Client: A histidine on one of the target's strands has several nanobody side chains gathered around it. The target is a BON domain-containing protein from Cupriavidus: MMQTEIQASTWTSPDEEDELLRERIGTCIAEACGGDMPDGVAVHVVDRQVTITGRVEDSDLSRRIAQAAATPPGILGVTNLLVTRVPSQAQGS

The starting nanobody is: QVQLQESGGGLVQAGGSLRLSCAASGSIFDFDFVGWYRQAPGKEREFVAAITVNGVTSYRDSVKGRFTISRDNAKNTVYLQMNSLKPEDTAVYYCAAVRLLRGRIRSYWGQGTQVTVSS

In silico complex, binder last:
Amino acid sequence: MMQTEIQASTWTSPDEEDELLRERIGTCIAEACGGDMPDGVAVHVVDRQVTITGRVEDSDLSRRIAQAAATPPGILGVTNLLVTRVPSQAQGS
Amino acid sequence: QVQLQESGGGLVQAGGSLRLSCAASGSIFDFDFVGWYRQAPGKEREFVAAITVNGVTSYRDSVKGRFTISRDNAKNTVYLQMNSLKPEDTAVYYCAAVRLLRGRIRSYWGQGTQVTVSS
């Protein structure tokens, strides 16, 4: 609402500050997970609200990712929507 | 482009219920999640609830147990059932559909619907 009322033209692009924050979060997650972002994980930032989607191996990894995502300053909240895979028998969806 | 339209807001006494709807002009399966956010006067917009295409949900702590997000795939609509409403739930409620597209965040917002809870 506020963005639409402030700008003279329609603006649907993500905020550059949110994109920069997403990049910092990605670095923090990679560091917490052995140097690389886990496969199948997507980070979204909207109005400094972080939402994490995708699939990971287990709940410990999911928790580690969400904790790492909260590390950068300026984040107002983290919402974890990761799904955990069924071990050993799971086919990636 | 997708368009979102919220409805179902209004004035309700504390303890009452409302059901918000977010109808999409396109498939909500194209998005990573649909979320509800709210903004009270003089406050920052805050997260309320979200649901993914696979049905995974999450809630702001202060609404857990009182609010339920759900989706109706046939109607391309996401709902927010709000029970046991409190005056502090008073806000304009917005839905947003969010995805990554070619490595960038794309989000589409509705116009908002007012929810007012009187004591």

What surrounds that histidine?

Consultant: That is target H44, numbering each chain sequentially, with no antibody scheme. Binder D32 and F33 in CDR1 and V98 and L100 in CDR3 rest against it. CDR3 also reaches the target's helical E19 and R22, while CDR2 covers target L81 in a loop. All structures and outcomes here are computed, and no experiment backs them.

Client: Would the V56->L mutant bind less well than the starting design?

Consultant: No, it is predicted to bind about as well. Valine and leucine at this CDR2 position both lean on target L81, so the extra carbon seems to add little. The start remains the running best.

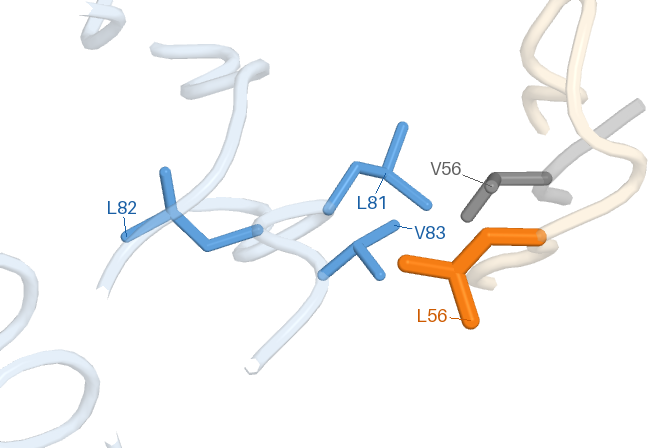
V56->L near target L81 and V83, with the old side chain gray, the new one orange and target residues blue. Only one of the repeated predictions is pictured each time, with dashes for its possible hydrogen bonds; the discussion ignores those that don't recur across predictions.

Client: What does R104->Y do to binding?

Consultant: Predicted binding becomes far weaker. This CDR3 arginine only grazes target E19, yet with tyrosine the nanobody cannot be placed reliably. So faint a contact does not explain the loss.

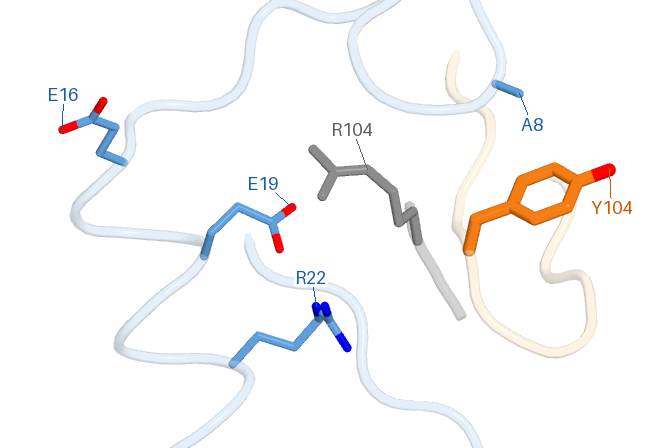
R104->Y with target E16, E19 and R22.

Client: A50->W: keep or toss?

Consultant: Toss; modelled binding worsens sharply. The CDR2 alanine sits just within reach of target L81, and the mutant has no dependable binding arrangement. There is probably too little room for a bulky indole where a methyl group fits.

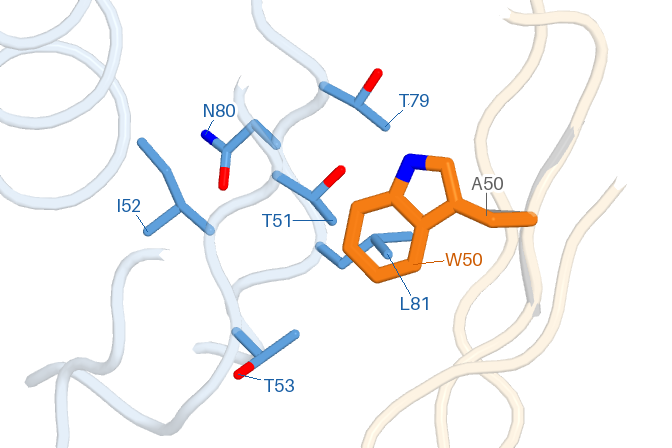
A50->W laid onto the earlier design's pose, with target T51, T79 and L81.

Client: Would S107->E bind less well than the running best?

Consultant: Yes, far less well, by prediction. This CDR3 serine brushes target T12, whereas glutamate leaves the complex uncertain. Its length or charge may be unwelcome, but the contacts don't settle why.

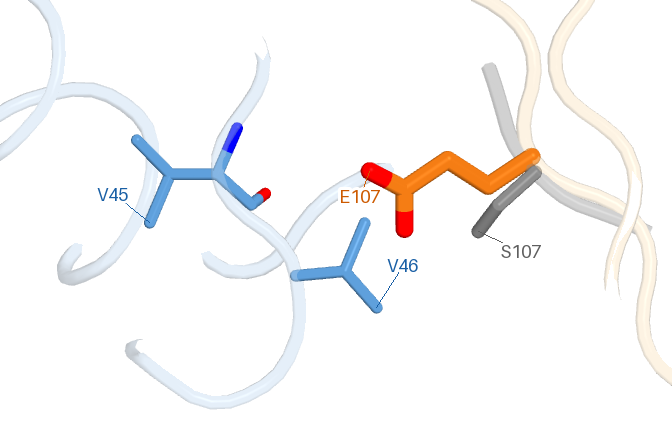
S107->E laid onto the earlier design's pose, with target V45 and V46.

Client: What consequence does I105->Q have?

Consultant: Predicted binding becomes stronger, making this the running best. The CDR3 isoleucine lies against target E19, R22 and V45, with a hydrogen bond from its backbone to E19. Glutamine trades these for contact with H44 and a hydrogen bond to the backbone of V45, while binder framework Y37 gains contact with target V46. An amide suits an exposed strand backbone, which may explain the gain.

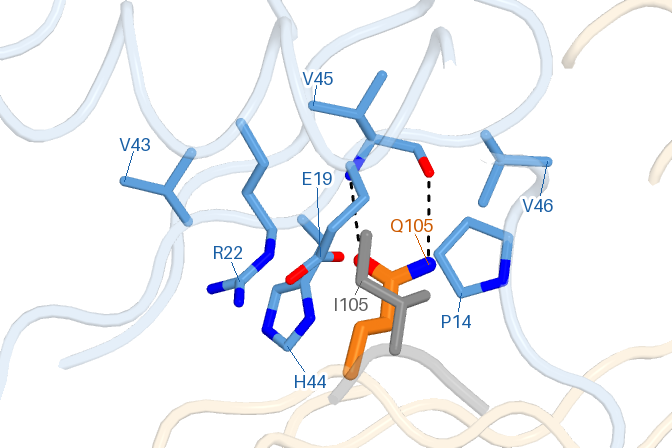
I105->Q with target E19, R22, H44 and V45.

Client: Is D32->Y one to keep or toss?

Consultant: Toss; computed binding is much worse. The CDR1 aspartate touches target H44 and hydrogen-bonds to it, while the tyrosine mutant yields no trustworthy complex. A large ring presumably cannot reproduce the short carboxylate's fit.

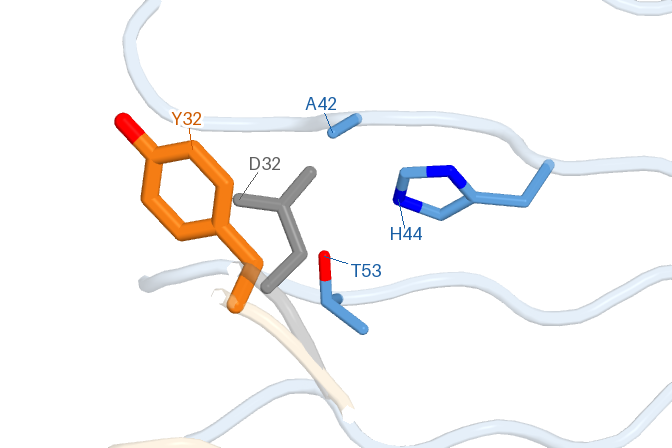
D32->Y laid onto the earlier design's pose, with target A42, H44 and T53.

Client: Would L100->I weaken binding relative to the running best?

Consultant: No, it is expected to bind better, and the change is carried forward. In the current design, this CDR3 leucine meets target R22, A42 and H44. Isoleucine retains R22 and H44 but lets go of A42. Branching nearer the backbone may fit better, though the contacts alone don't explain the improvement.

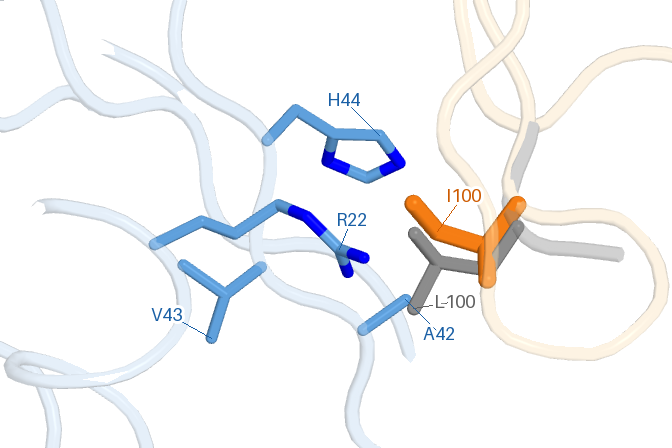
L100->I with target R22, A42 and H44.

Client: How does D32->N affect binding?

Consultant: It becomes far weaker in the prediction. Asparagine sits against target H44 and T53, as the aspartate now does, but the hydrogen bond to H44 disappears. With size nearly unchanged, this suggests that the carboxylate's pairing with the histidine matters, which also fits the tyrosine result.

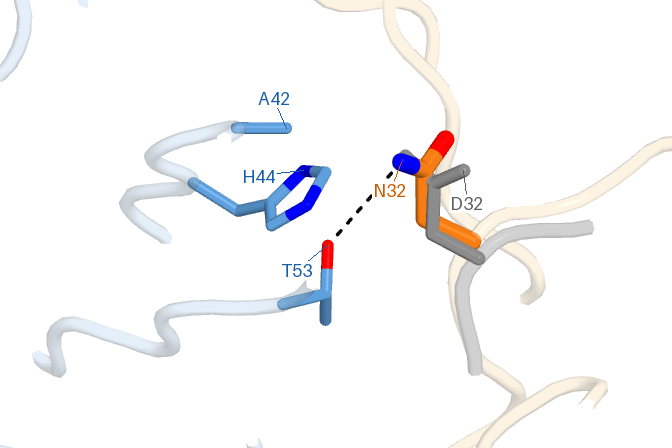
D32->N with target A42, H44 and T53.

Client: Q105->E: keep or toss?

Consultant: Toss; predicted binding falls steeply. Glutamate preserves the contact with target H44 and the hydrogen bond to the V45 backbone, but brings a negative charge close to target E19. Repulsion is the likely cost, one that neither glutamine nor isoleucine pays.

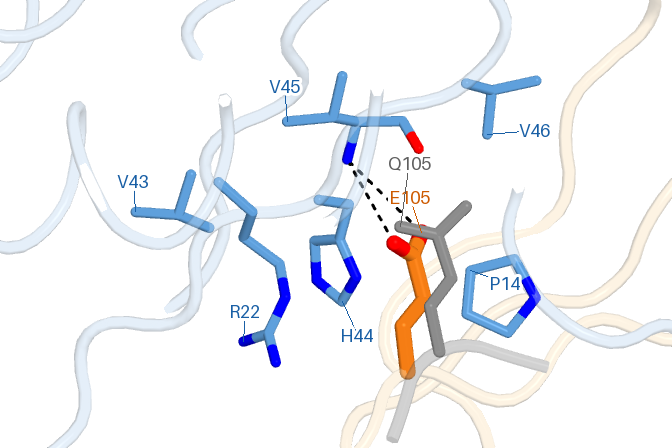
Q105->E with target R22, H44 and V45.

Client: Would the S107->G mutant bind less well than the running best?

Consultant: Yes, modelled binding is far poorer. A glancing contact with target T12 gives way to one with W11, and binder Y37 loses target V46. Glycine may loosen CDR3 enough to disturb nearby packing.

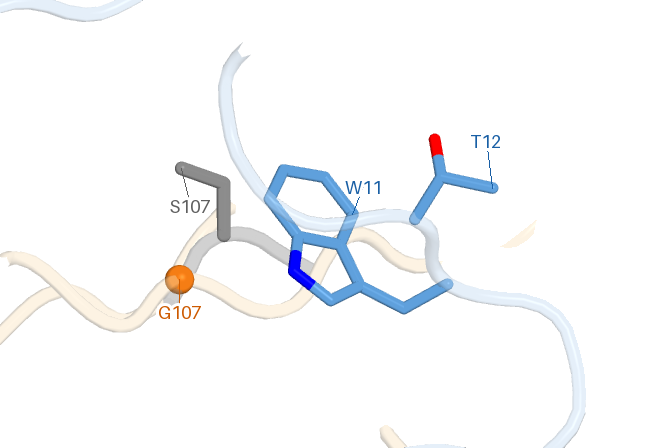
S107->G with target W11 and T12.

Client: What follows from I100->T?

Consultant: Computed binding becomes much weaker. Threonine gains a hydrogen bond to target H44 but gives up isoleucine's packing against R22 and H44. Both side chains branch near the backbone, so the larger nonpolar surface, which leucine also offers, seems worth more here than the new bond.

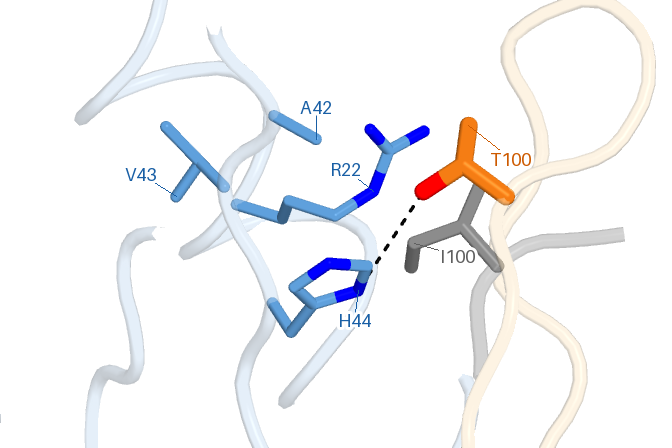
I100->T with target R22 and H44.

Client: Keep or toss S107->F?

Consultant: Toss; predicted binding worsens. Where serine skims target T12, phenylalanine settles against H44, V45 and V46, and the backbone of binder Q105 gains a hydrogen bond to target E19. However, binder I100 loses target R22, and Q105 loses H44. The ring appears to make its contacts at its neighbors' expense.

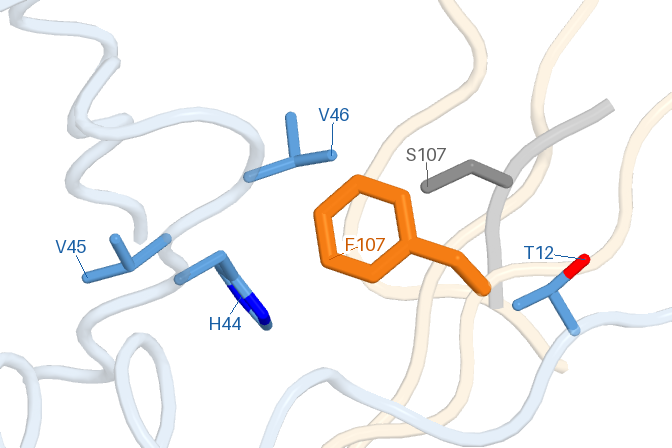
S107->F with target T12, H44, V45 and V46.

Client: Would S58->G bind less well than the running best?

Consultant: No, it is predicted to bind far better and becomes the running best. The CDR2 serine rests on target L81, whereas glycine hardly reaches T79 and L81. Meanwhile, binder T52 gains contact with target T53. Removing the side chain may let CDR2 seat itself better on the strand.

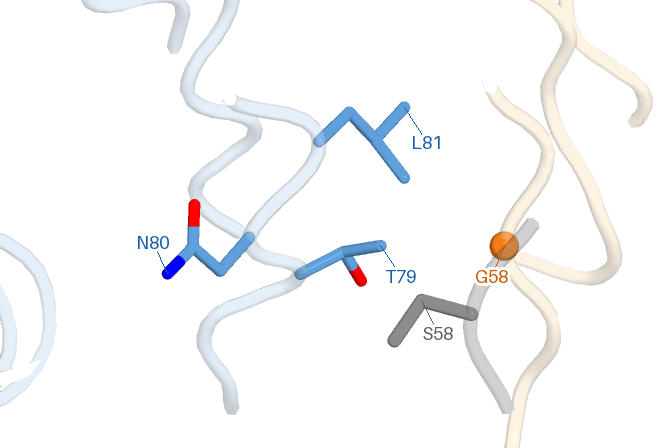
S58->G with target T79, N80 and L81.

Client: What consequence does R104->W have for binding?

Consultant: Essentially none is predicted, so arginine stays. Tryptophan lies against target E19, where arginine only skirts E19 and R22. This tolerance argues against bulk alone explaining the tyrosine result, although the surrounding design has since changed.

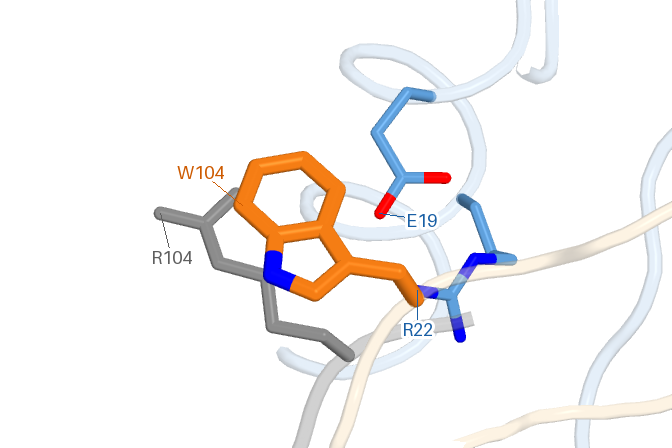
R104->W with target E19 and R22.

Client: F33->Q: keep or toss?

Consultant: Toss; modelled binding is far worse. The CDR1 phenylalanine spans target H44, T51 and T53. Glutamine retains only T51, adding a hydrogen bond to it, and binder framework F47 also picks up T51. These gains apparently cannot replace a broad ring lying across the strands.

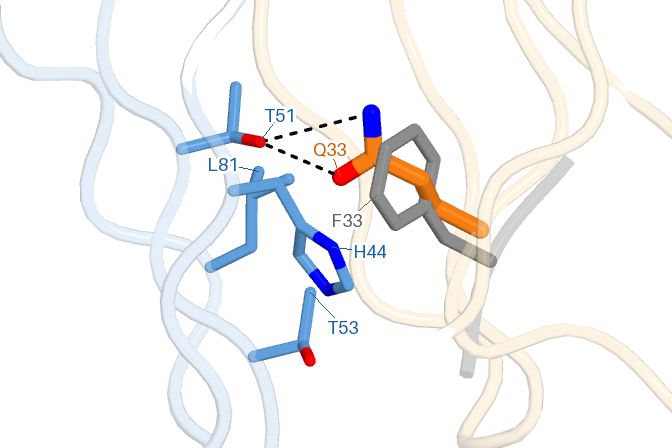
F33->Q with target H44, T51 and T53.

Client: Would F33->G bind less well than the running best?

Consultant: Yes, it is expected to bind far less well. Glycine removes the ring covering target H44, T51 and T53, and no reliable placement emerges. Together with the glutamine result, this suggests that the ring is an anchor.

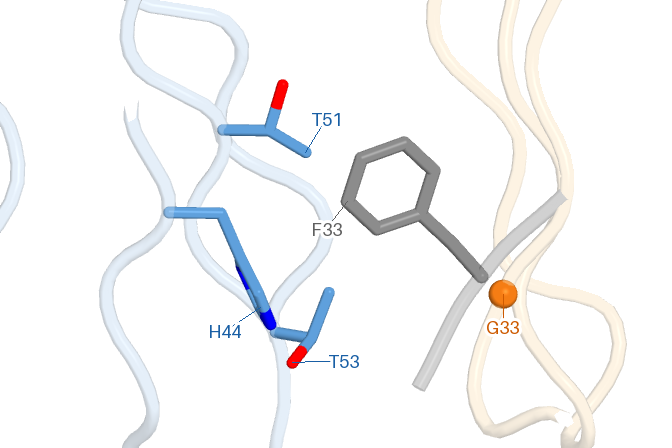
F33->G laid onto the earlier design's pose, with target H44, T51 and T53.

Client: Which design is best overall?

Consultant: The one carrying I105->Q, L100->I and S58->G. It has a confidently modelled interface and is predicted to bind far better than the start: QVQLQESGGGLVQAGGSLRLSCAASGSIFDFDFVGWYRQAPGKEREFVAAITVNGVTGYRDSVKGRFTISRDNAKNTVYLQMNSLKPEDTAVYYCAAVRILRGRQRSYWGQGTQVTVSS

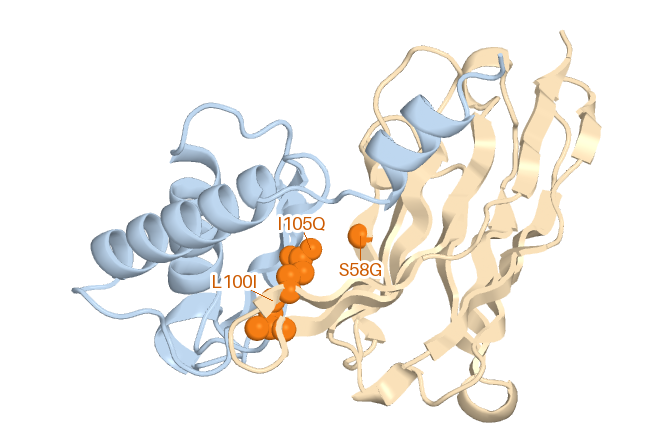
The whole final complex, with the target pale blue, the binder pale orange and side chains that differ from the start as orange spheres.

Client: So what does this target want from a binder?

Consultant: The predictions favor surrounding target H44 with complementary side chains. On the binder, that means aspartate at 32 for the hydrogen bond, phenylalanine at 33 to span the strands, nonpolar isoleucine at 100 to reach target R22 as well, and neutral glutamine at 105 to bond with the target's V45 backbone.

Near target L81, they favor small binder residues, alanine at 50 and glycine at 58, while 56 takes valine or leucine. The framework makes contacts too, though no mutant tests them: binder Y37 and W109 meet target V46, binder F47 meets T79, and binder R45 forms a salt bridge with target D47.

They argue against tyrosine or asparagine at 32, losing the ring at 33, tryptophan at 50, a small polar residue at 100 and negative charge at 105. Light contact does not make a position free to vary: serine at 107 outranks glutamate, glycine and phenylalanine, and tyrosine fares badly at 104. Above all, they disfavor adding a contact at the expense of those already around target H44.